The binder covers a surface made mostly of β-strands, with a few adjoining loops, on an RHS repeat domain-containing protein from Escherichia coli. It is an 87-residue minibinder that meets this surface with its second and third helices.

Target sequence: VMGREHHTEYSGHDLPVKMRGPSGQSVRLQWQQHHKLSGIERAGTGAEGFRYDRHGNLLAWTDGNGVVWTMEYGPFDLPVARTDGEGHRWQYRYDKDTLQLTEVINPQGESYLYVLDN

Starting binder: MLLLRLRLRFRLKNKKNKPAALIIEQLFQVLRNILFMKGQPSKEQLEELRQEYFEIIDEIAEETGGIDVEEAKDIIKEIIAEILKQQ

Predicted starting complex, target first:
Amino acid sequence: VMGREHHTEYSGHDLPVKMRGPSGQSVRLQWQQHHKLSGIERAGTGAEGFRYDRHGNLLAWTDGNGVVWTMEYGPFDLPVARTDGEGHRWQYRYDKDTLQLTEVINPQGESYLYVLDN
Amino acid sequence: MLLLRLRLRFRLKNKKNKPAALIIEQLFQVLRNILFMKGQPSKEQLEELRQEYFEIIDEIAEETGGIDVEEAKDIIKEIIAEILKQQ
């Protein structure tokens, strides 16, 4: 058998942390509690990272170019803000009873109001 | 709710290789969250993400075997299509 066979390493929770195909290409995965994927590294691309709050919501994503994107969450784990890699912040408001999206506020503070029928 | 249905669909089709299916399901979750964080991604940005995640799925399938690659890719496309419809 060739020494280029598949190699998969697992965490103590039976989740793979490193995989390598026959061609030598590799994917390295990082994990945190509750089987949440916290990182992806691939040959030829930059590493990606993911961070979560204690409720399991994605708080931050570092893309393969090193750009960081963030989220904020409010009641019911609804996203209430996102901030792009340039710092532009978008905000979201919801109806307290139906939880439907009712307002988007752009980085300049301008509101876009929504009435969702379905 | 769509993501939960897609993850269940994938899970049911891949019961024989649960560890690989778990990895793929996390990719579905991550992709959906990334698409929301981007807000209104362009068609070009969506195509780049689709290609990237197809490559990751291919690499995982090559490493682990026994997962339904076609189903995983179909689900990626459905996630992206839903984002387009919401714009």

All structures and binding effects here are computed, and only experiments could confirm them. Each mutant is built from and compared with the incumbent, the best design so far. Substitutions are always in the binder, and the residues they contact belong to the target.

## Mutant 1: Q26M, E52Y, E59A

On helix 2, Gln26 lies against target Trp31. On helix 3, Glu52 sits near the like-charged Glu48, while Glu59 touches Val27 and forms a salt bridge with Arg42. When these substitutions are modeled, the complex is destabilized. No reliable pose emerges. Alanine's loss of reach and charge may contribute, but the three effects cannot be separated.

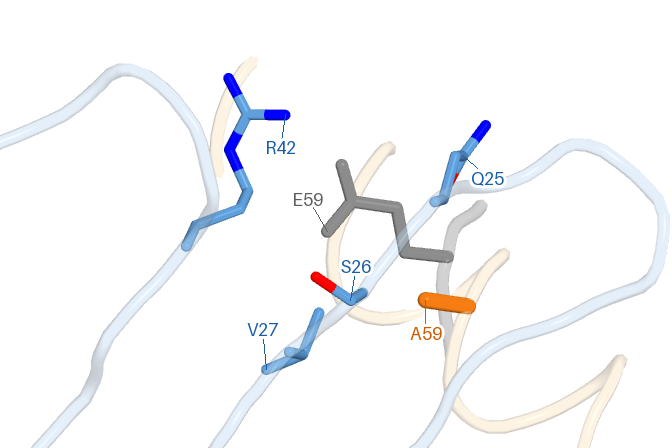
E59A near target Val27 and Arg42, with the old side chain gray, the new one orange and target residues blue. The close-ups each come from a single predicted structure, whose polar contacts are dashed; the description keeps to bonds found in a majority of the models.

## Mutant 2: E59K, I60Y

Binder Glu59 pairs with target Arg42, and Ile60 rests on Met19. The change seems to hurt predicted binding. The mutant cannot be placed with confidence, possibly because lysine brings a positive charge toward Arg42.

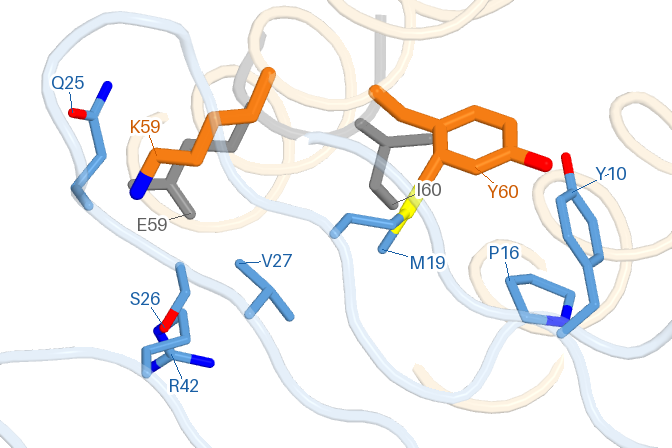
E59K and I60Y with target Met19, Val27 and Arg42.

## Mutant 3: I34F, M37R, Y53D

Binder Ile34 touches target Phe50 and Trp61. Met37 nestles among Leu58, Ala60, Trp61, Trp69, Thr70 and Met71, and Tyr53 has no lasting contact. This mutant is predicted to be a far worse binder than the incumbent. Its pose is uncertain, but a charged arginine in methionine's largely nonpolar pocket is a plausible cause.

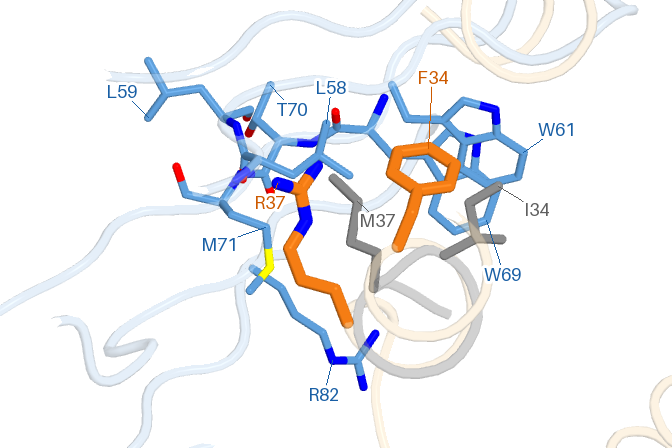
M37R and I34F overlaid on the earlier pose, near target Leu58, Trp61, Trp69 and Met71.

## Mutant 4: F36M, K38L

Binder Phe36 contacts target Met71, Pro79 and Tyr92. Lys38 lies on Trp61 and Trp69, its backbone hydrogen-bonded to Arg82. The pair improves predicted binding, and both substitutions carry forward. Met36 keeps only Pro79, while Leu38 stays on both tryptophans. Leucine probably suits them by offering nonpolar surface without a positive charge near Arg82.

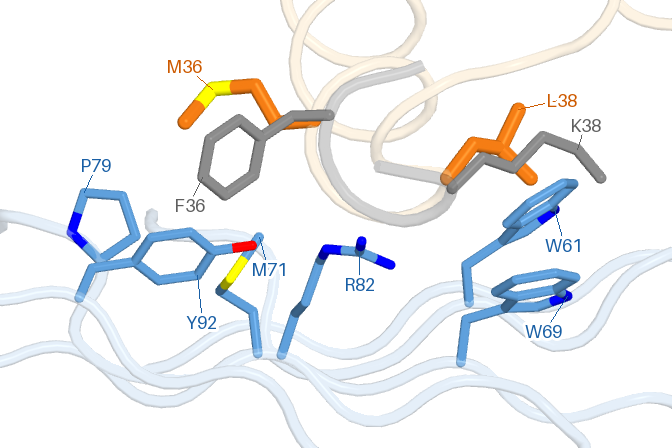
F36M and K38L with target Trp61, Trp69, Pro79 and Arg82.

## Mutant 5: I34R, E63N

Binder Ile34 sits on target Phe50 and Trp61, and Glu63 touches Met19. For this pair, the model expects binding to fall sharply. No dependable pose results, though arginine may be too long or too charged for the aromatic patch.

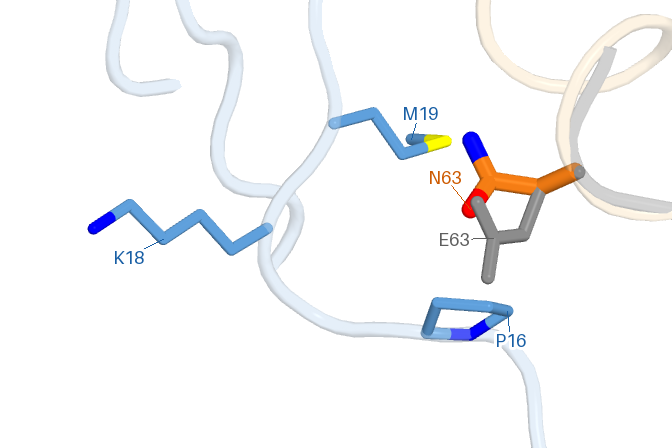
E63N overlaid on the earlier pose, beside target Pro16, Lys18 and Met19.

## Mutant 6: I23V, I34Q

Binder Ile23 leans on target Trp31, and Ile34 on Phe50 and Trp61. Incorporating these substitutions is predicted to boost affinity, so both join the incumbent. Val23 touches Pro16 as well as Trp31, and Gln34 keeps both aromatic partners. Elsewhere, binder Leu49 reaches Trp61 and Glu52 forms a salt bridge with Arg42, suggesting that the helices settle a little differently.

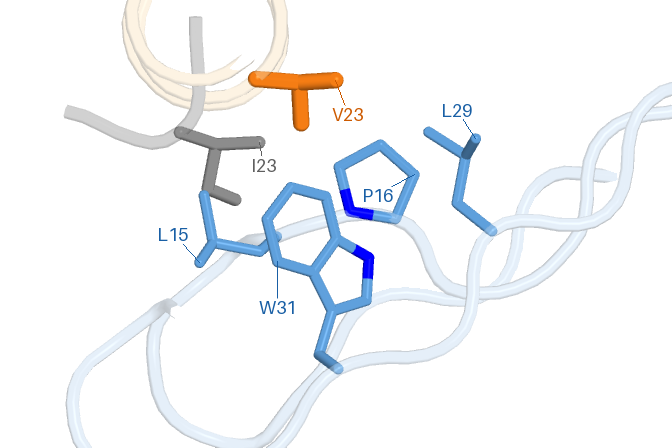
I23V with target Leu15, Pro16, Leu29 and Trp31.

## Mutant 7: M37Y, L38V

Binder Met37 fills the pocket between target Leu58, Trp69 and Met71, and Leu38 covers Trp61 and Trp69. When this pair is modeled, the complex is strongly destabilized. There is no trustworthy pose. Tyrosine may be too bulky for the pocket, and valine is both shorter than leucine and less suited to a helix.

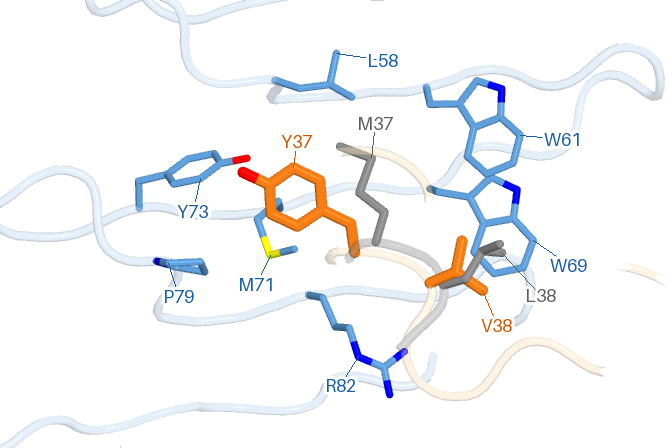
M37Y and L38V overlaid on the earlier pose, near target Leu58, Trp61, Trp69 and Met71.

## Mutant 8: M36S, E55R

Binder Met36 only grazes target Met71, Pro79 and Arg82, while Glu55 forms a salt bridge with Arg42. The change seems to hurt predicted binding badly. Ser36 also makes little contact, but Arg55 now places a like charge beside Arg42. Trading attraction for repulsion is the likelier cause.

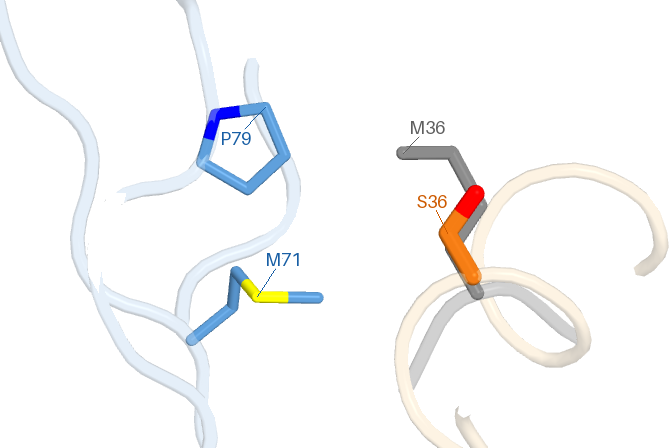
M36S with target Met71 and Pro79.

## Mutant 9: P19K, L38K

Binder Pro19, on helix 2, touches target Tyr10, and Leu38 lies on Trp61 and Trp69. This mutant is computed to be a much weaker binder than the incumbent. Lys19 contacts Asp14, and Lys38 keeps leucine's partners, including the backbone bond to Arg82. The restored charge may be costly there, although losing the proline could matter too.

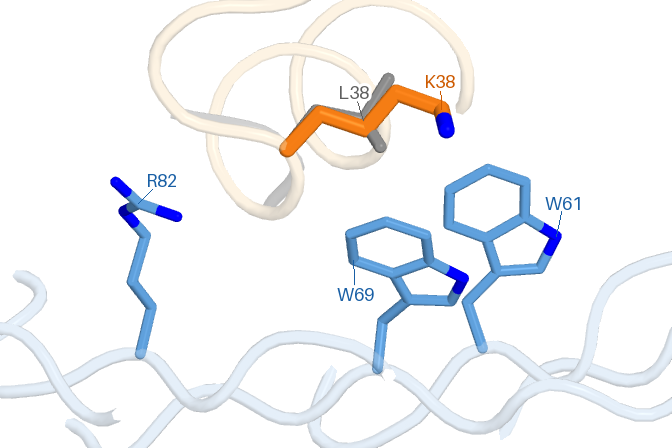
L38K with target Trp61, Trp69 and Arg82.

## Mutant 10: V23Q, L49N

Binder Val23 contacts target Pro16 and Trp31, and Leu49, on helix 3, contacts Trp61. These substitutions reduce predicted binding. The pose shifts: Gln23 touches Trp31 and His35 and hydrogen-bonds to the His34 backbone, while Asn49 has no stable partner. The new bond apparently does not repay the lost nonpolar packing.

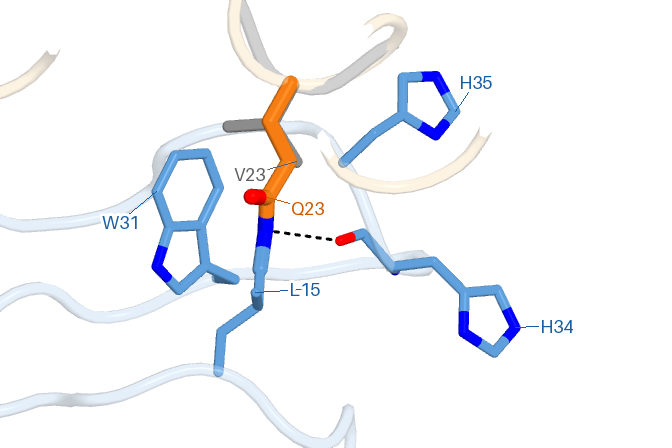
V23Q near target Trp31, His34 and His35, with the old binder overlaid on the new pose.

## Mutant 11: E59H, E63L

Binder Glu59 now touches target Val27 and hydrogen-bonds to the Gly21 backbone. Glu63 bonds to the backbones of His7, Arg20 and Gly21. For this pair, the model expects binding to fall. His59 lies against Arg42, and Leu63 spreads over Met19, Arg20 and Gln25 through Val27. Those hydrogen bonds vanish, as does the salt bridge from binder Glu52 to Arg42, perhaps outweighing the added packing.

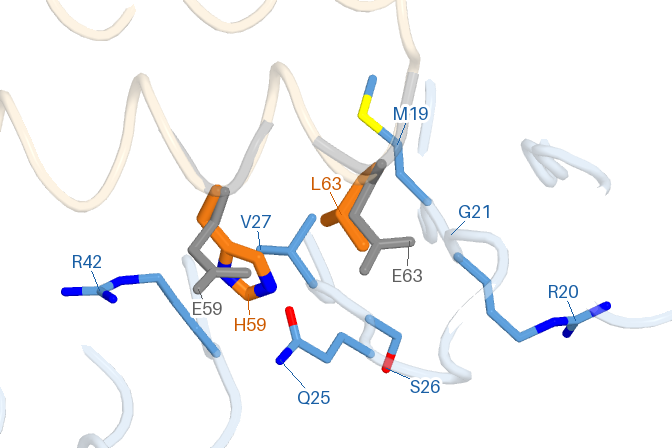
E63L and E59H near target Met19, Arg20, Val27 and Arg42, with the old binder overlaid on the new pose.

## Mutant 12: V30F, E63A

Binder Val30, on helix 2, sits on target Leu37 and Phe50, and Glu63 bonds to the backbone at His7, Arg20 and Gly21. Incorporating these substitutions is predicted to reduce affinity greatly. Phe30 extends to Ser38, Gly39 and Ile40. Ala63 touches Met19 and Arg20 but gives up those bonds. Binder Val23 leaves Trp31, hinting that the large ring disturbs how the helix sits.

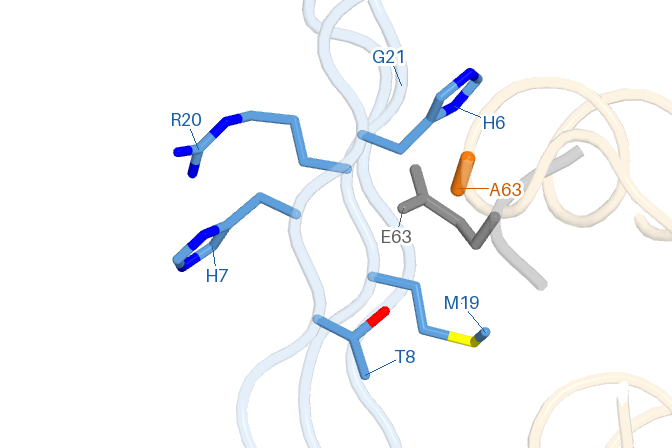
E63A with target His7, Met19, Arg20 and Gly21.

## Mutant 13: I60F, T64I

Binder Ile60 rests on target Met19, and Thr64 just brushes Thr8 and Tyr10. When this pair is modeled, the complex is essentially unaffected, and the incumbent stays. Phe60 keeps Met19, and Ile64 makes no consistent contact. There appears to be room for a ring at 60 but little to gain from it.

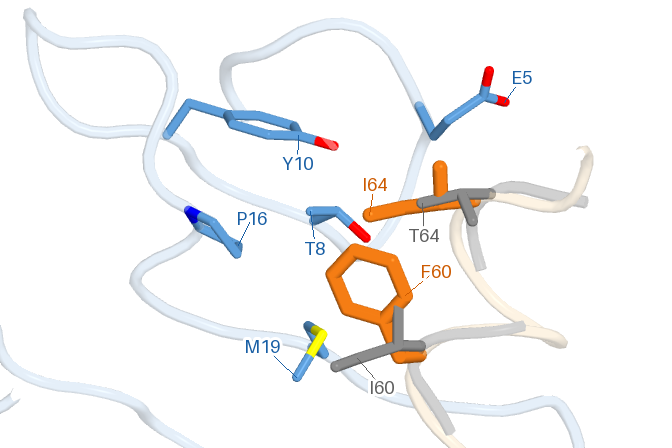
I60F and T64I with target Thr8, Tyr10 and Met19.

## Mutant 14: L49F, E52Y, E63A

Binder Leu49 touches target Trp61, Glu52 pairs with Arg42 near Glu48, and Glu63 makes its backbone bonds. The change seems to do almost nothing to predicted binding and is not kept. Phe49 holds Trp61, Tyr52 lies on Arg42, and Ala63 touches Met19 and Arg20. Neither glutamate looks essential, which points toward Phe30 as the main problem in mutant 12.

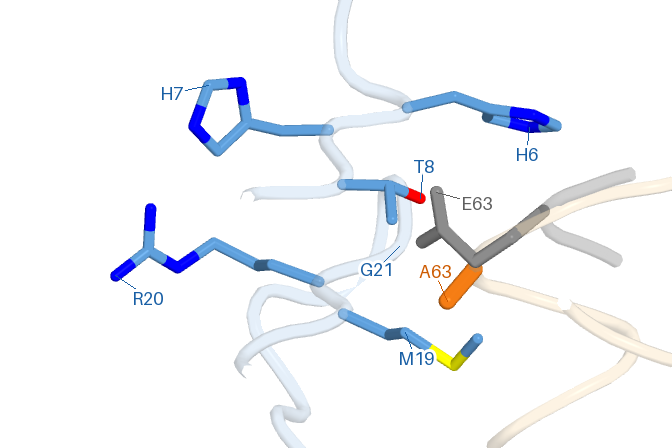
E63A with target His6, Met19, Arg20 and Gly21.

## Mutant 15: V23I, N33R, L38Q

On helix 2, Val23 contacts target Pro16 and Trp31, Asn33 contacts Leu58, and Leu38 covers Trp61 and Trp69. This mutant is predicted to bind about as well as the incumbent, which remains. All three positions keep these partners, and Ile23 adds Leu15. Tolerance of neutral glutamine at 38 fits the idea that lysine's drawback is its charge.

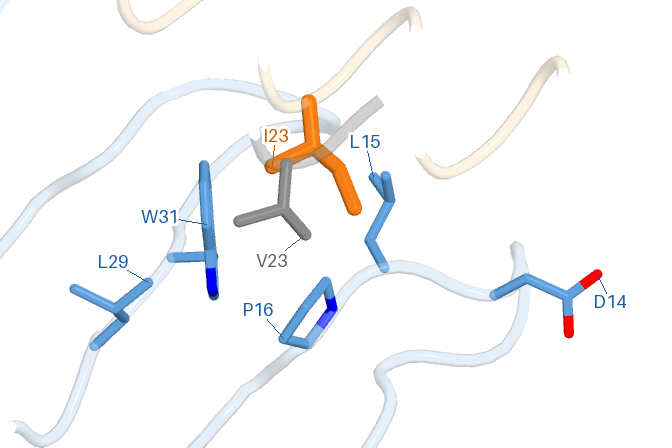
V23I with target Leu15, Pro16 and Trp31.

## Mutant 16: N33S, E59L, E62Q

Binder Asn33 touches target Leu58, Glu59 contacts Val27 and the Gly21 backbone, and Glu62 rests on Pro22. Together the substitutions improve predicted binding, and all three carry forward. Ser33 keeps Leu58, Leu59 spans Met19 and Val27, and Gln62 hydrogen-bonds to the Arg20 backbone. Leucine plausibly fits this nonpolar patch better than alanine, lysine or histidine, though its share of the gain is unknown.

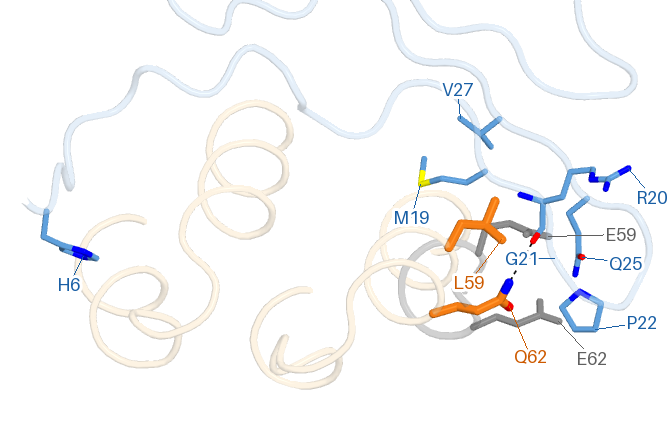
E59L and E62Q with target Met19, Arg20, Pro22 and Val27.

## Mutant 17: P19I, E25L, E52L

Binder Pro19 and Glu25, on helix 2, have no persistent contacts here, while Glu52 lies against target Arg42 near Glu48. For this mutant, the model expects binding to fall steeply. None of the new side chains engages the target steadily, and the pose shifts, taking binder Val23 off Pro16 and Gln26 off Trp31. The contacts do not reveal which substitution causes the shift.

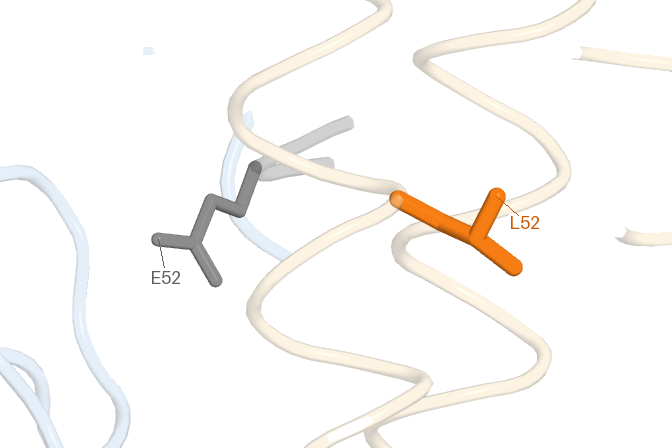
E52L, with the old binder overlaid on the new pose and no target residue close enough to draw.

## What the predictions favor

The best design is mutant 16, carrying I23V, N33S, I34Q, F36M, K38L, E59L and E62Q. It is predicted to bind far better than the starting design, with a confidently modeled interface.

Final binder: MLLLRLRLRFRLKNKKNKPAALVIEQLFQVLRSQLMMLGQPSKEQLEELRQEYFEIIDLIAQETGGIDVEEAKDIIKEIIAEILKQQ

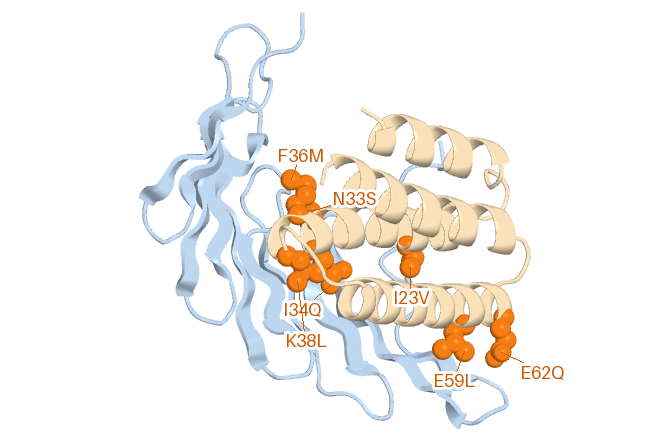
The final complex, with the target pale blue, the binder pale orange and side chains that differ from the start as orange spheres.

The evidence comes from combined substitutions, so preferences at single positions are inferences. On binder helix 2, the predictions favor flexible, nonpolar Met37 in the pocket around target Leu58, Trp69 and Met71, and an uncharged residue such as leucine at 38 over Trp61 and Trp69. They also favor glutamine at 34 against Phe50 and Trp61, compact valine at 30 on Leu37 and Phe50, and valine or isoleucine at 23 beside Gln26 on Trp31.

On helix 3, they favor nonpolar side chains at 59 and 60 over the target's Met19 and Val27 patch, glutamine at 62 bonding to the Arg20 backbone, and glutamate at 55 paired with Arg42. The features to avoid are positive charge at binder positions 34, 37, 38, 55 and 59, aromatic bulk at 30, 34 and 37, and polar replacements for the packing residues at 23 and 49.